The target is a TusA family sulfurtransferase protein from Cyanophyceae, a relative of the small proteins that relay sulfur between enzymes.

Target sequence: MSASCSRSWPVTTAARGTRPITGAACSVACSASVTDLDLRGTPCPLNYIRTKLALEGLAPGATLQVSLDRGEPEQMVGEGLLHAGHGVVVEPHPLDSGAVVLHVTVDG

The starting binder has 70 residues and three helices: PPRPDRAASLALIRALDELIKAAKTNRRAARRATRRFRRALRRASERFNRRNFRELRRYVDRILRRFLKA

A model of the two together, with the target as the first chain:
């Protein structure tokens, strides 16, 4: 049974209801930096364009997690990113059955 | 149900990728890619609702300024 790479999460917010912008204060070097992008409700091709802008700001080897609605958004953005040479892994969204999460790796 | 604007979306995505490549190559290629991208954008404006098109336009303008300004 493998232990998680991160130590106990610091409890900075009382209810996890608010996420302030914080720098990566990670004492565990298990993974590269990860950026979140929530594009549920965003139609094509705007969702693709916003994903490309986010990727342009990331270093090679970094990972972008993109939340998208199921169906056309996941298909078009995923296909576009694969054709552009990025690594893409699709998983169901853990909290929203109508959505997926794309794990996009910079550096195809 | 599938959206009738899928073809317009794909064309715009491909034109954007070509514009980005052309902007890194030379100015004449960037001009041709910009014209193709603007044509694709006009076709998309006929298919998208006004709110989505306005947001799309803002992002496109930022991309064009970034690549054509340098």
């Amino acid at each position: 049974m493998s232990a998680s790479c991160s130590r106990s999460w610091p409890v900075t917010t009382a209810a996890r209801g608010t996420r302030p912008i914080t720098g990566a204060a990670c004492s565990v070097a298990c993974s590269a930096s990860v950026t979140d992008l929530d594009l549920r409700g965003t139609p094509c091709p705007l969702n693709y364009i916003r994903t490309k802008l986010a990727l342009e700001g990331l270093a090679p080897g970094a990972t972008l997690q993109v939340s998208l609605d199921r169906g056309e958004p996941e298909q078009m953005v995923g296909e576009g990113l694969l054709h552009a040479g990025h690594g893409v892994v699709v998983e169901p969204h853990p909290l929203d059955s109508g959505a997926v999460v794309l794990h996009v790796t910079v550096d195809g | 149900p599938p959206r009738p604007d899928r073809a317009a979306s794909l064309a715009l995505i491909r034109a954007l990728d070509e514009l980005i490549k052309a902007a890194k190559t030379n100015r004449r290629a960037a001009r041709r890619a910009t014209r193709r991208f603007r044509r694709a954008l006009r076709r998309a404006s006929e298919r998208f609702n006004r709110r989505n098109f306005r947001e799309l336009r803002r992002y496109v303008d930022r991309i064009l300024r970034r690549f054509l300004k340098a």

The site centres on a target helix bearing Pro45, Leu46, Tyr48, Ile49, Arg50, Lys52 and Leu53, with Cys44 just before it and Met76 on a neighbouring helix. The binder meets it mainly with helices 1 and 3. All structures and outcomes here are computed, not measured in the lab.

Each mutant carries one or two swaps in the binder and is compared with the baseline, the best design so far. Only an improvement is carried forward.

According to the structural model, R3M leaves binding essentially unaffected. The binder's Arg3 lies in a loop with no lasting target contact, and methionine there only grazes the target's Glu72.

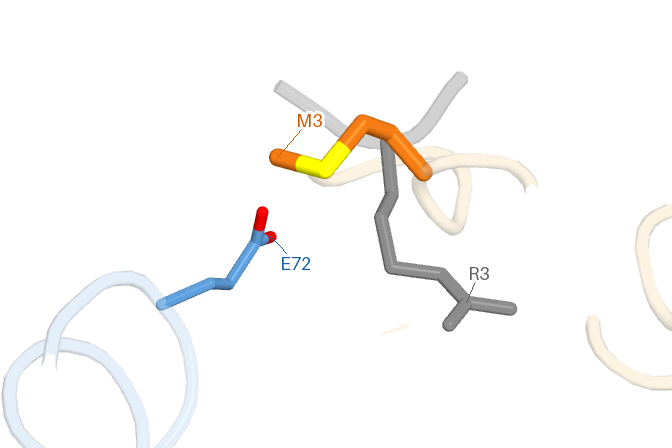
R3M near the target's Glu72, with the old side chain gray, the new one orange and target residues blue. Throughout, dashed lines are the polar contacts of just the one model drawn; a bond that most other predictions lack is treated as absent in the text.

With S9D+Y59N, the binder is predicted to underperform the baseline. Its Ser9 rested on the target's Cys44, Pro45 and Met76, while its Tyr59 lay against Leu46 and hydrogen-bonded to Arg50. The mutant cannot be placed reliably. Either a charge on a nonpolar patch or the loss of the ring could be responsible.

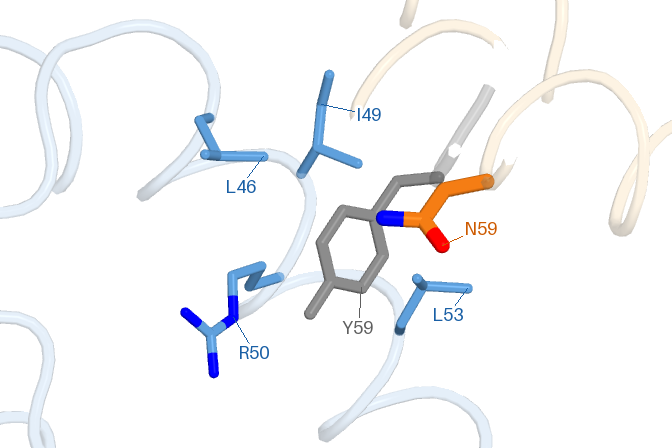
Y59N, overlaid on the earlier pose, with the target's Leu46, Ile49, Arg50 and Leu53.

After D17M+I63L, the binder is expected to hold on more loosely, and its position becomes uncertain. Its Asp17 made a hydrogen bond to the target's Tyr48 and a salt bridge to Lys52, which methionine cannot reproduce. Leucine also reshapes the side chain that met the target's Ile49 and Leu53, so the blame cannot be assigned.

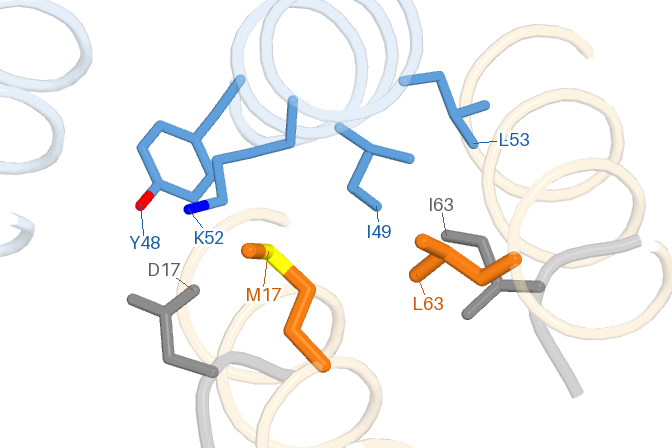
D17M+I63L, overlaid on the earlier pose, with the target's Tyr48, Ile49, Lys52 and Leu53.

S9F+V60W makes for a roughly unchanged binder in the prediction. The new Phe9 reaches the target's Tyr48 but leaves Cys44, and the new Trp60 loses valine's faint touch on the target's Ile49. Contacts elsewhere come and go, perhaps cancelling out.

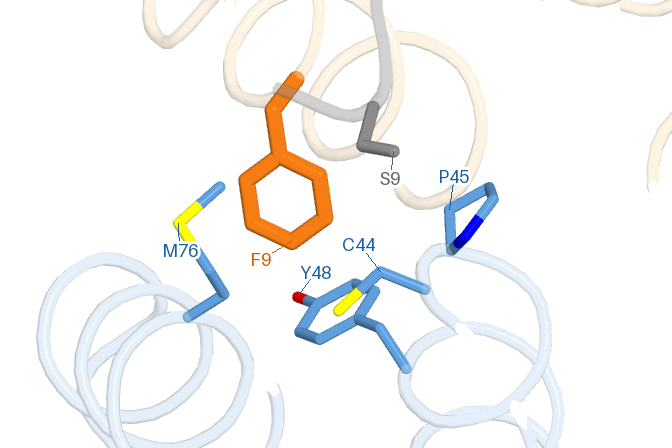
S9F with the target's Cys44, Pro45, Tyr48 and Met76.

There is reason to expect that D17Y weakens binding. No dependable pose emerges, and this time the swap stands alone. Tyrosine is bulky and uncharged, which suggests that the target's Tyr48 and Lys52 are better served by a compact carboxylate.

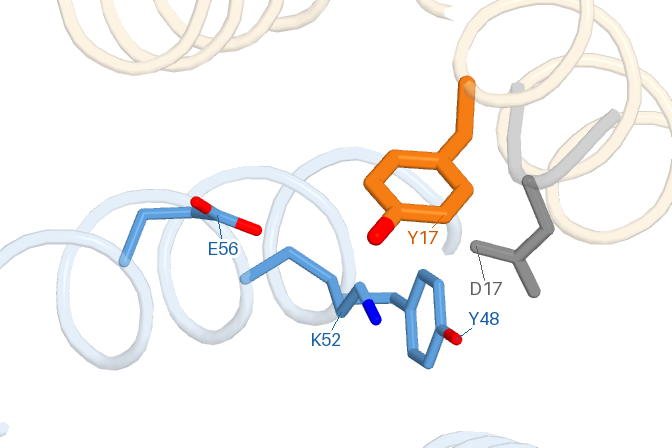
D17Y, overlaid on the earlier pose, with the target's Tyr48, Lys52 and Glu56.

Under D17A+Y59F, the modelled interface becomes weaker, again without a settled arrangement. Alanine removes the polar links to the target's Tyr48 and Lys52, and phenylalanine lacks the hydroxyl available to Arg50. This pair alone cannot tell us which loss matters.

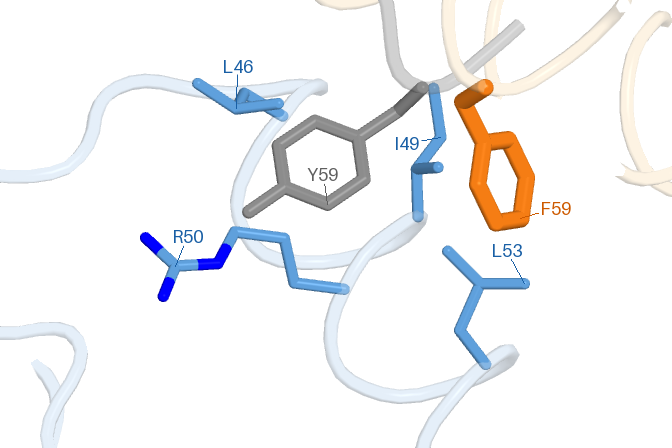
Y59F, overlaid on the earlier pose, with the target's Leu46, Ile49, Arg50 and Leu53.

According to the model, I13F+Y59F increases binding, and this mutant becomes the baseline. The binder's Phe13 keeps isoleucine's contacts with the target's Pro45 and Tyr48 and adds Met76. Its Phe59 gives up the hydrogen bond but now lies across the target's Leu46, Ile49, Arg50 and Leu53. Broader nonpolar coverage plausibly explains the gain, though neither swap is isolated. Since Phe59 is tolerated here, losing Asp17 is the likelier problem in the previous mutant.

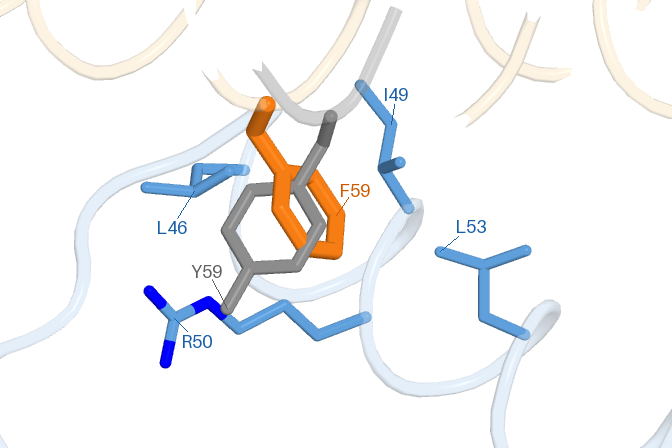
Y59F with the target's Leu46, Ile49, Arg50 and Leu53.

Carrying R3N+L10D, the binder is predicted to fall far below the baseline, with no trustworthy pose. In this baseline its Arg3 forms a salt bridge with the target's Glu72, and its Leu10 rests on Met76. The mutant both removes that bridge and puts a charge where a greasy contact was.

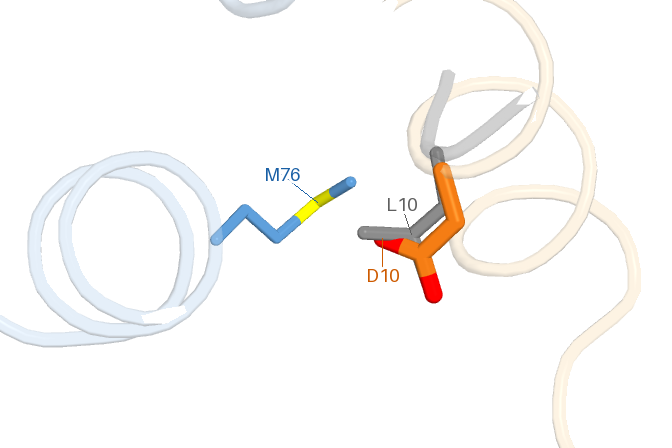
L10D, overlaid on the earlier pose, with the target's Met76.

After V60I, the modelled binder holds on about as tightly as the baseline. Valine only brushed the target's Ile49, and the larger isoleucine finds no consistent partner.

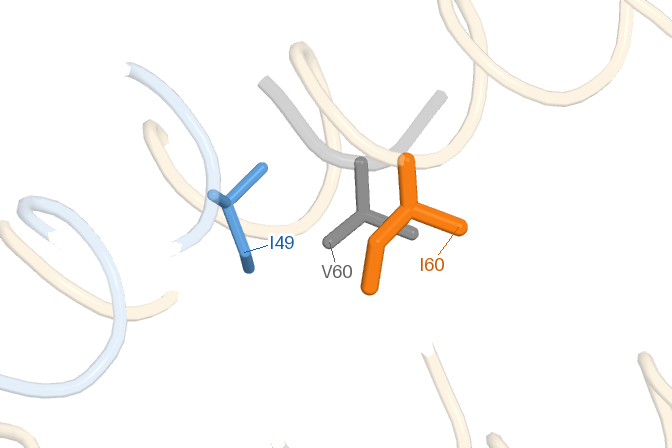
V60I with the target's Ile49.

S9V+F13R makes for a far worse predicted binder, whose placement is unresolved. Its Ser9 touched the target's Met76, and its Phe13 sat among Pro45, Tyr48 and Met76. Burying arginine's charge there is probably costly, although the valine may contribute.

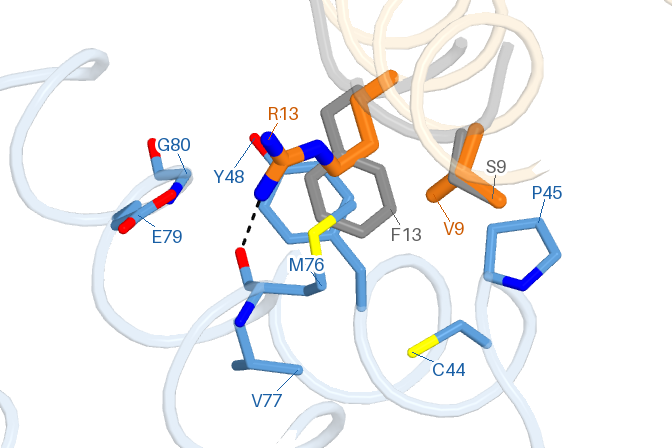
S9V+F13R with target residues including Pro45, Tyr48, Met76 and Glu79.

We can expect L12N to make binding weaker. Asparagine still touches the target's Pro45, as leucine did, and the binder's Phe13 even gains the target's Val77. The likely difference is chemical: a proline ring offers a polar amide no hydrogen bond to replace those it makes with water.

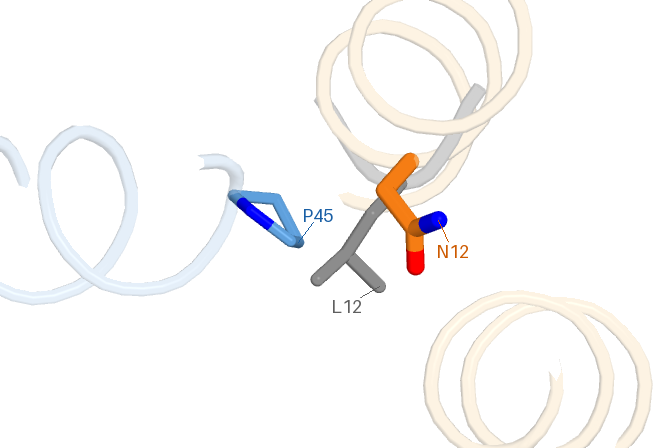
L12N with the target's Pro45, the old binder overlaid on the new pose.

Under K24G+L56Y, the computed interface weakens. Glycine removes the binder's salt bridge to the target's Glu56 and may loosen helix 1. On helix 3, tyrosine keeps leucine's contact with the target's Leu46 but loses Pro45. Either swap could account for the decline.

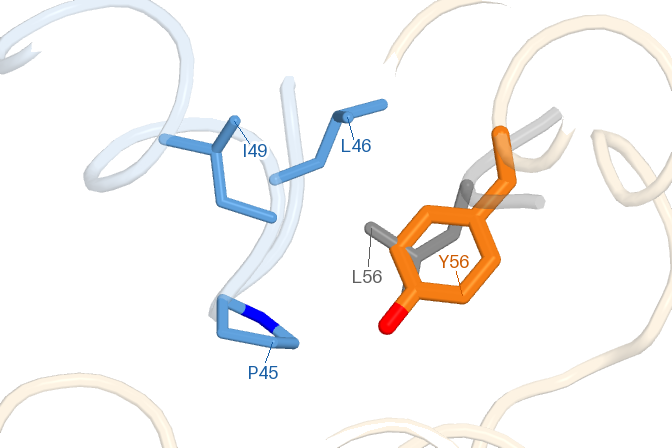
L56Y with the target's Pro45, Leu46 and Ile49.

The structural model indicates that S9M+L16F increases binding, giving a new baseline. The binder's Met9 spans the target's Cys44, Pro45 and Met76, where serine by now reached only Met76. Its Phe16 trades the target's Tyr48 for Leu53 while keeping Ile49 and Lys52. Both larger side chains may fill nonpolar space better, but their contributions cannot be separated.

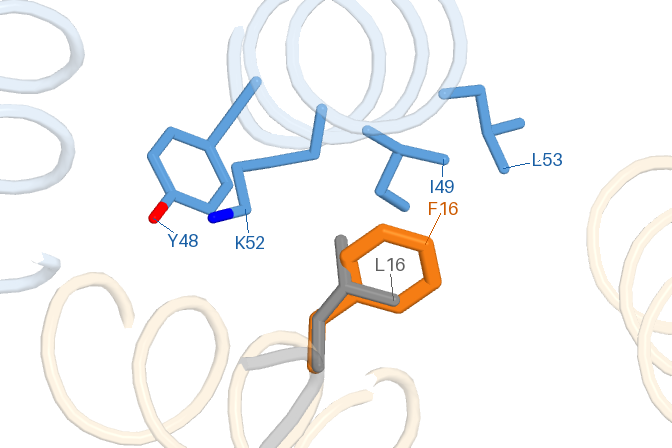
L16F with the target's Tyr48, Ile49, Lys52 and Leu53.

With N49S, the binder is predicted to perform like the baseline. Neither side chain at this loop position engages the target in a sustained way.

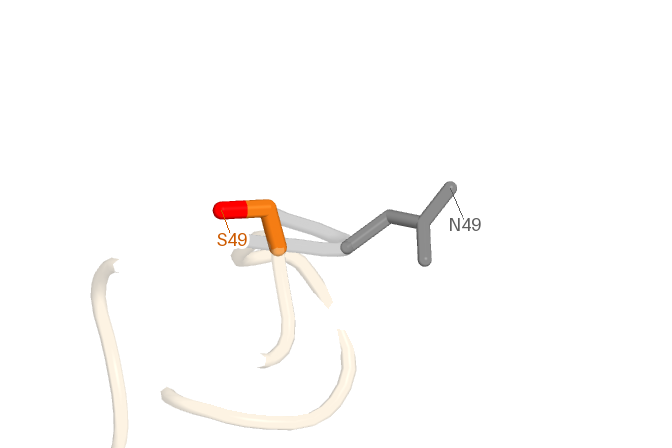
N49S, with no target residue close enough to be drawn.

After L56T, the binder is expected to hold on much more tightly, and this mutant becomes the baseline. Threonine keeps leucine's contact with the target's Pro45 and drops Leu46. Elsewhere, the binder's Val60 gains the target's Ile49 and its Phe67 gains the target's Trp9, while helix 1 sheds contacts with Cys44, Lys52 and His83. A smaller side chain may let helix 3 settle more favorably, though the contacts alone do not explain so large a gain.

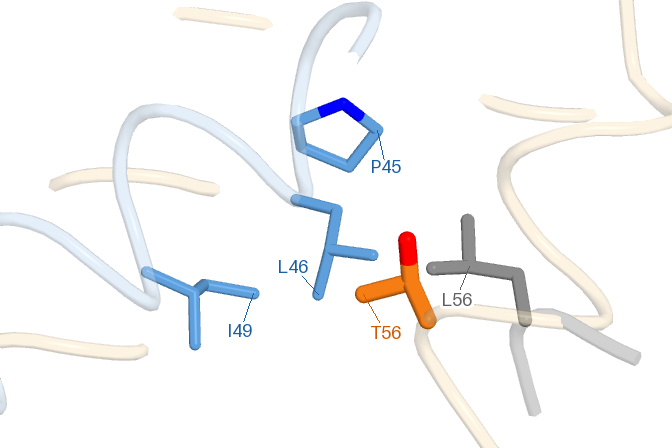
L56T with the target's Pro45, Leu46 and Ile49, the old binder overlaid on the new pose.

L10F+I20L makes for a worse binder in the model. The new Phe10 adds the target's Gly80 to Met76 and Glu79, and the new Leu20 adds the target's Lys52 to Trp9 and Glu56. The contacts do not account for the decline, a reminder that touching more need not mean fitting better.

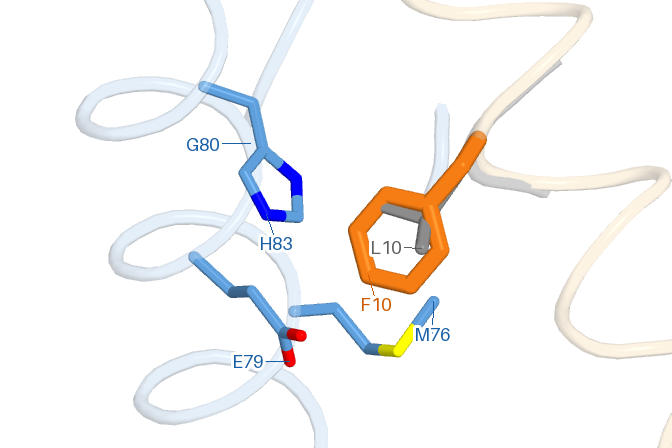
L10F with the target's Met76, Glu79, Gly80 and His83.

There is reason to expect that P1S+I63V strengthens binding, so both swaps are kept. The binder's first residue stays clear of the target either way. Its Val63 retains isoleucine's contact with the target's Leu53 and exchanges Trp9 for Pro10. That makes the valine the more plausible cause, though it is never tested alone.

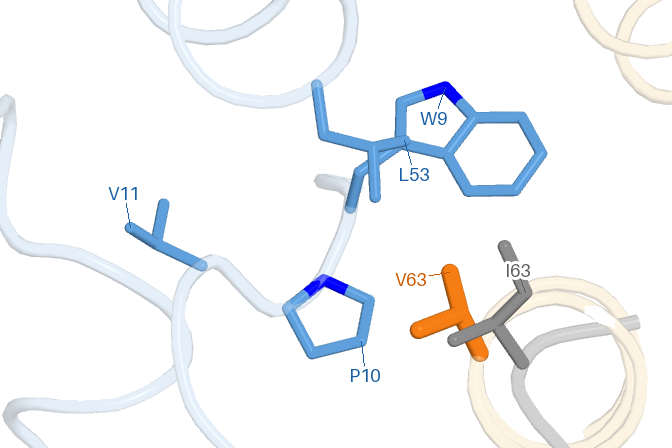
I63V with the target's Trp9, Pro10, Val11 and Leu53.

This last mutant is the best overall, with a confidently modelled interface and predicted binding far better than the start. It carries P1S+S9M+I13F+L16F+L56T+Y59F+I63V.

Final sequence: SPRPDRAAMLALFRAFDELIKAAKTNRRAARRATRRFRRALRRASERFNRRNFRETRRFVDRVLRRFLKA

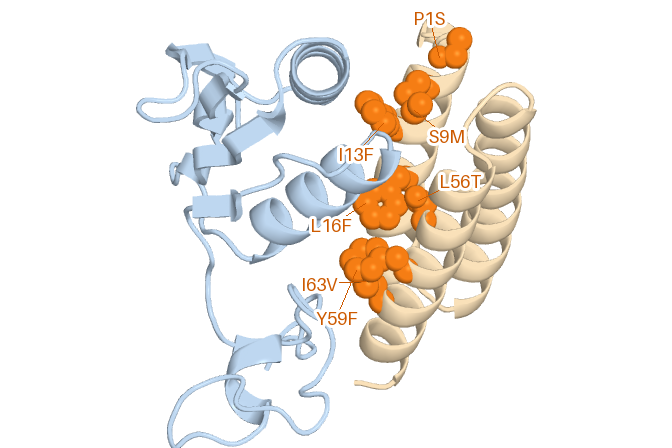
The final complex, with the target pale blue, the binder pale orange and side chains that differ from the start as orange spheres.

For this target, the predictions favor a broad nonpolar face with charged partners along its edge. On binder helix 1, Met9, Leu10, Leu12 and Phe13 cover the target patch around Pro45 and Met76. The binder's Phe16 and Phe59 both lie against the target's Ile49 and Leu53. Binder Asp17 pairs with the target's Tyr48 and Lys52, and every mutant replacing it fares worse. Binder Lys24 and Arg6 add salt bridges to the target's Glu56 and Glu79.

On helix 3, the predictions favor modest side chains beside the Phe59 ring: threonine at 56 against the target's Pro45, and probably valine at 63, with Phe67 reaching the target's Trp9 loop. They argue against a polar residue at binder position 12 and, less cleanly because the swaps come in pairs, against charges at 9, 10 or 13 and added bulk at 10 or 56. Swaps at binder positions 49 and 60 appear to offer little.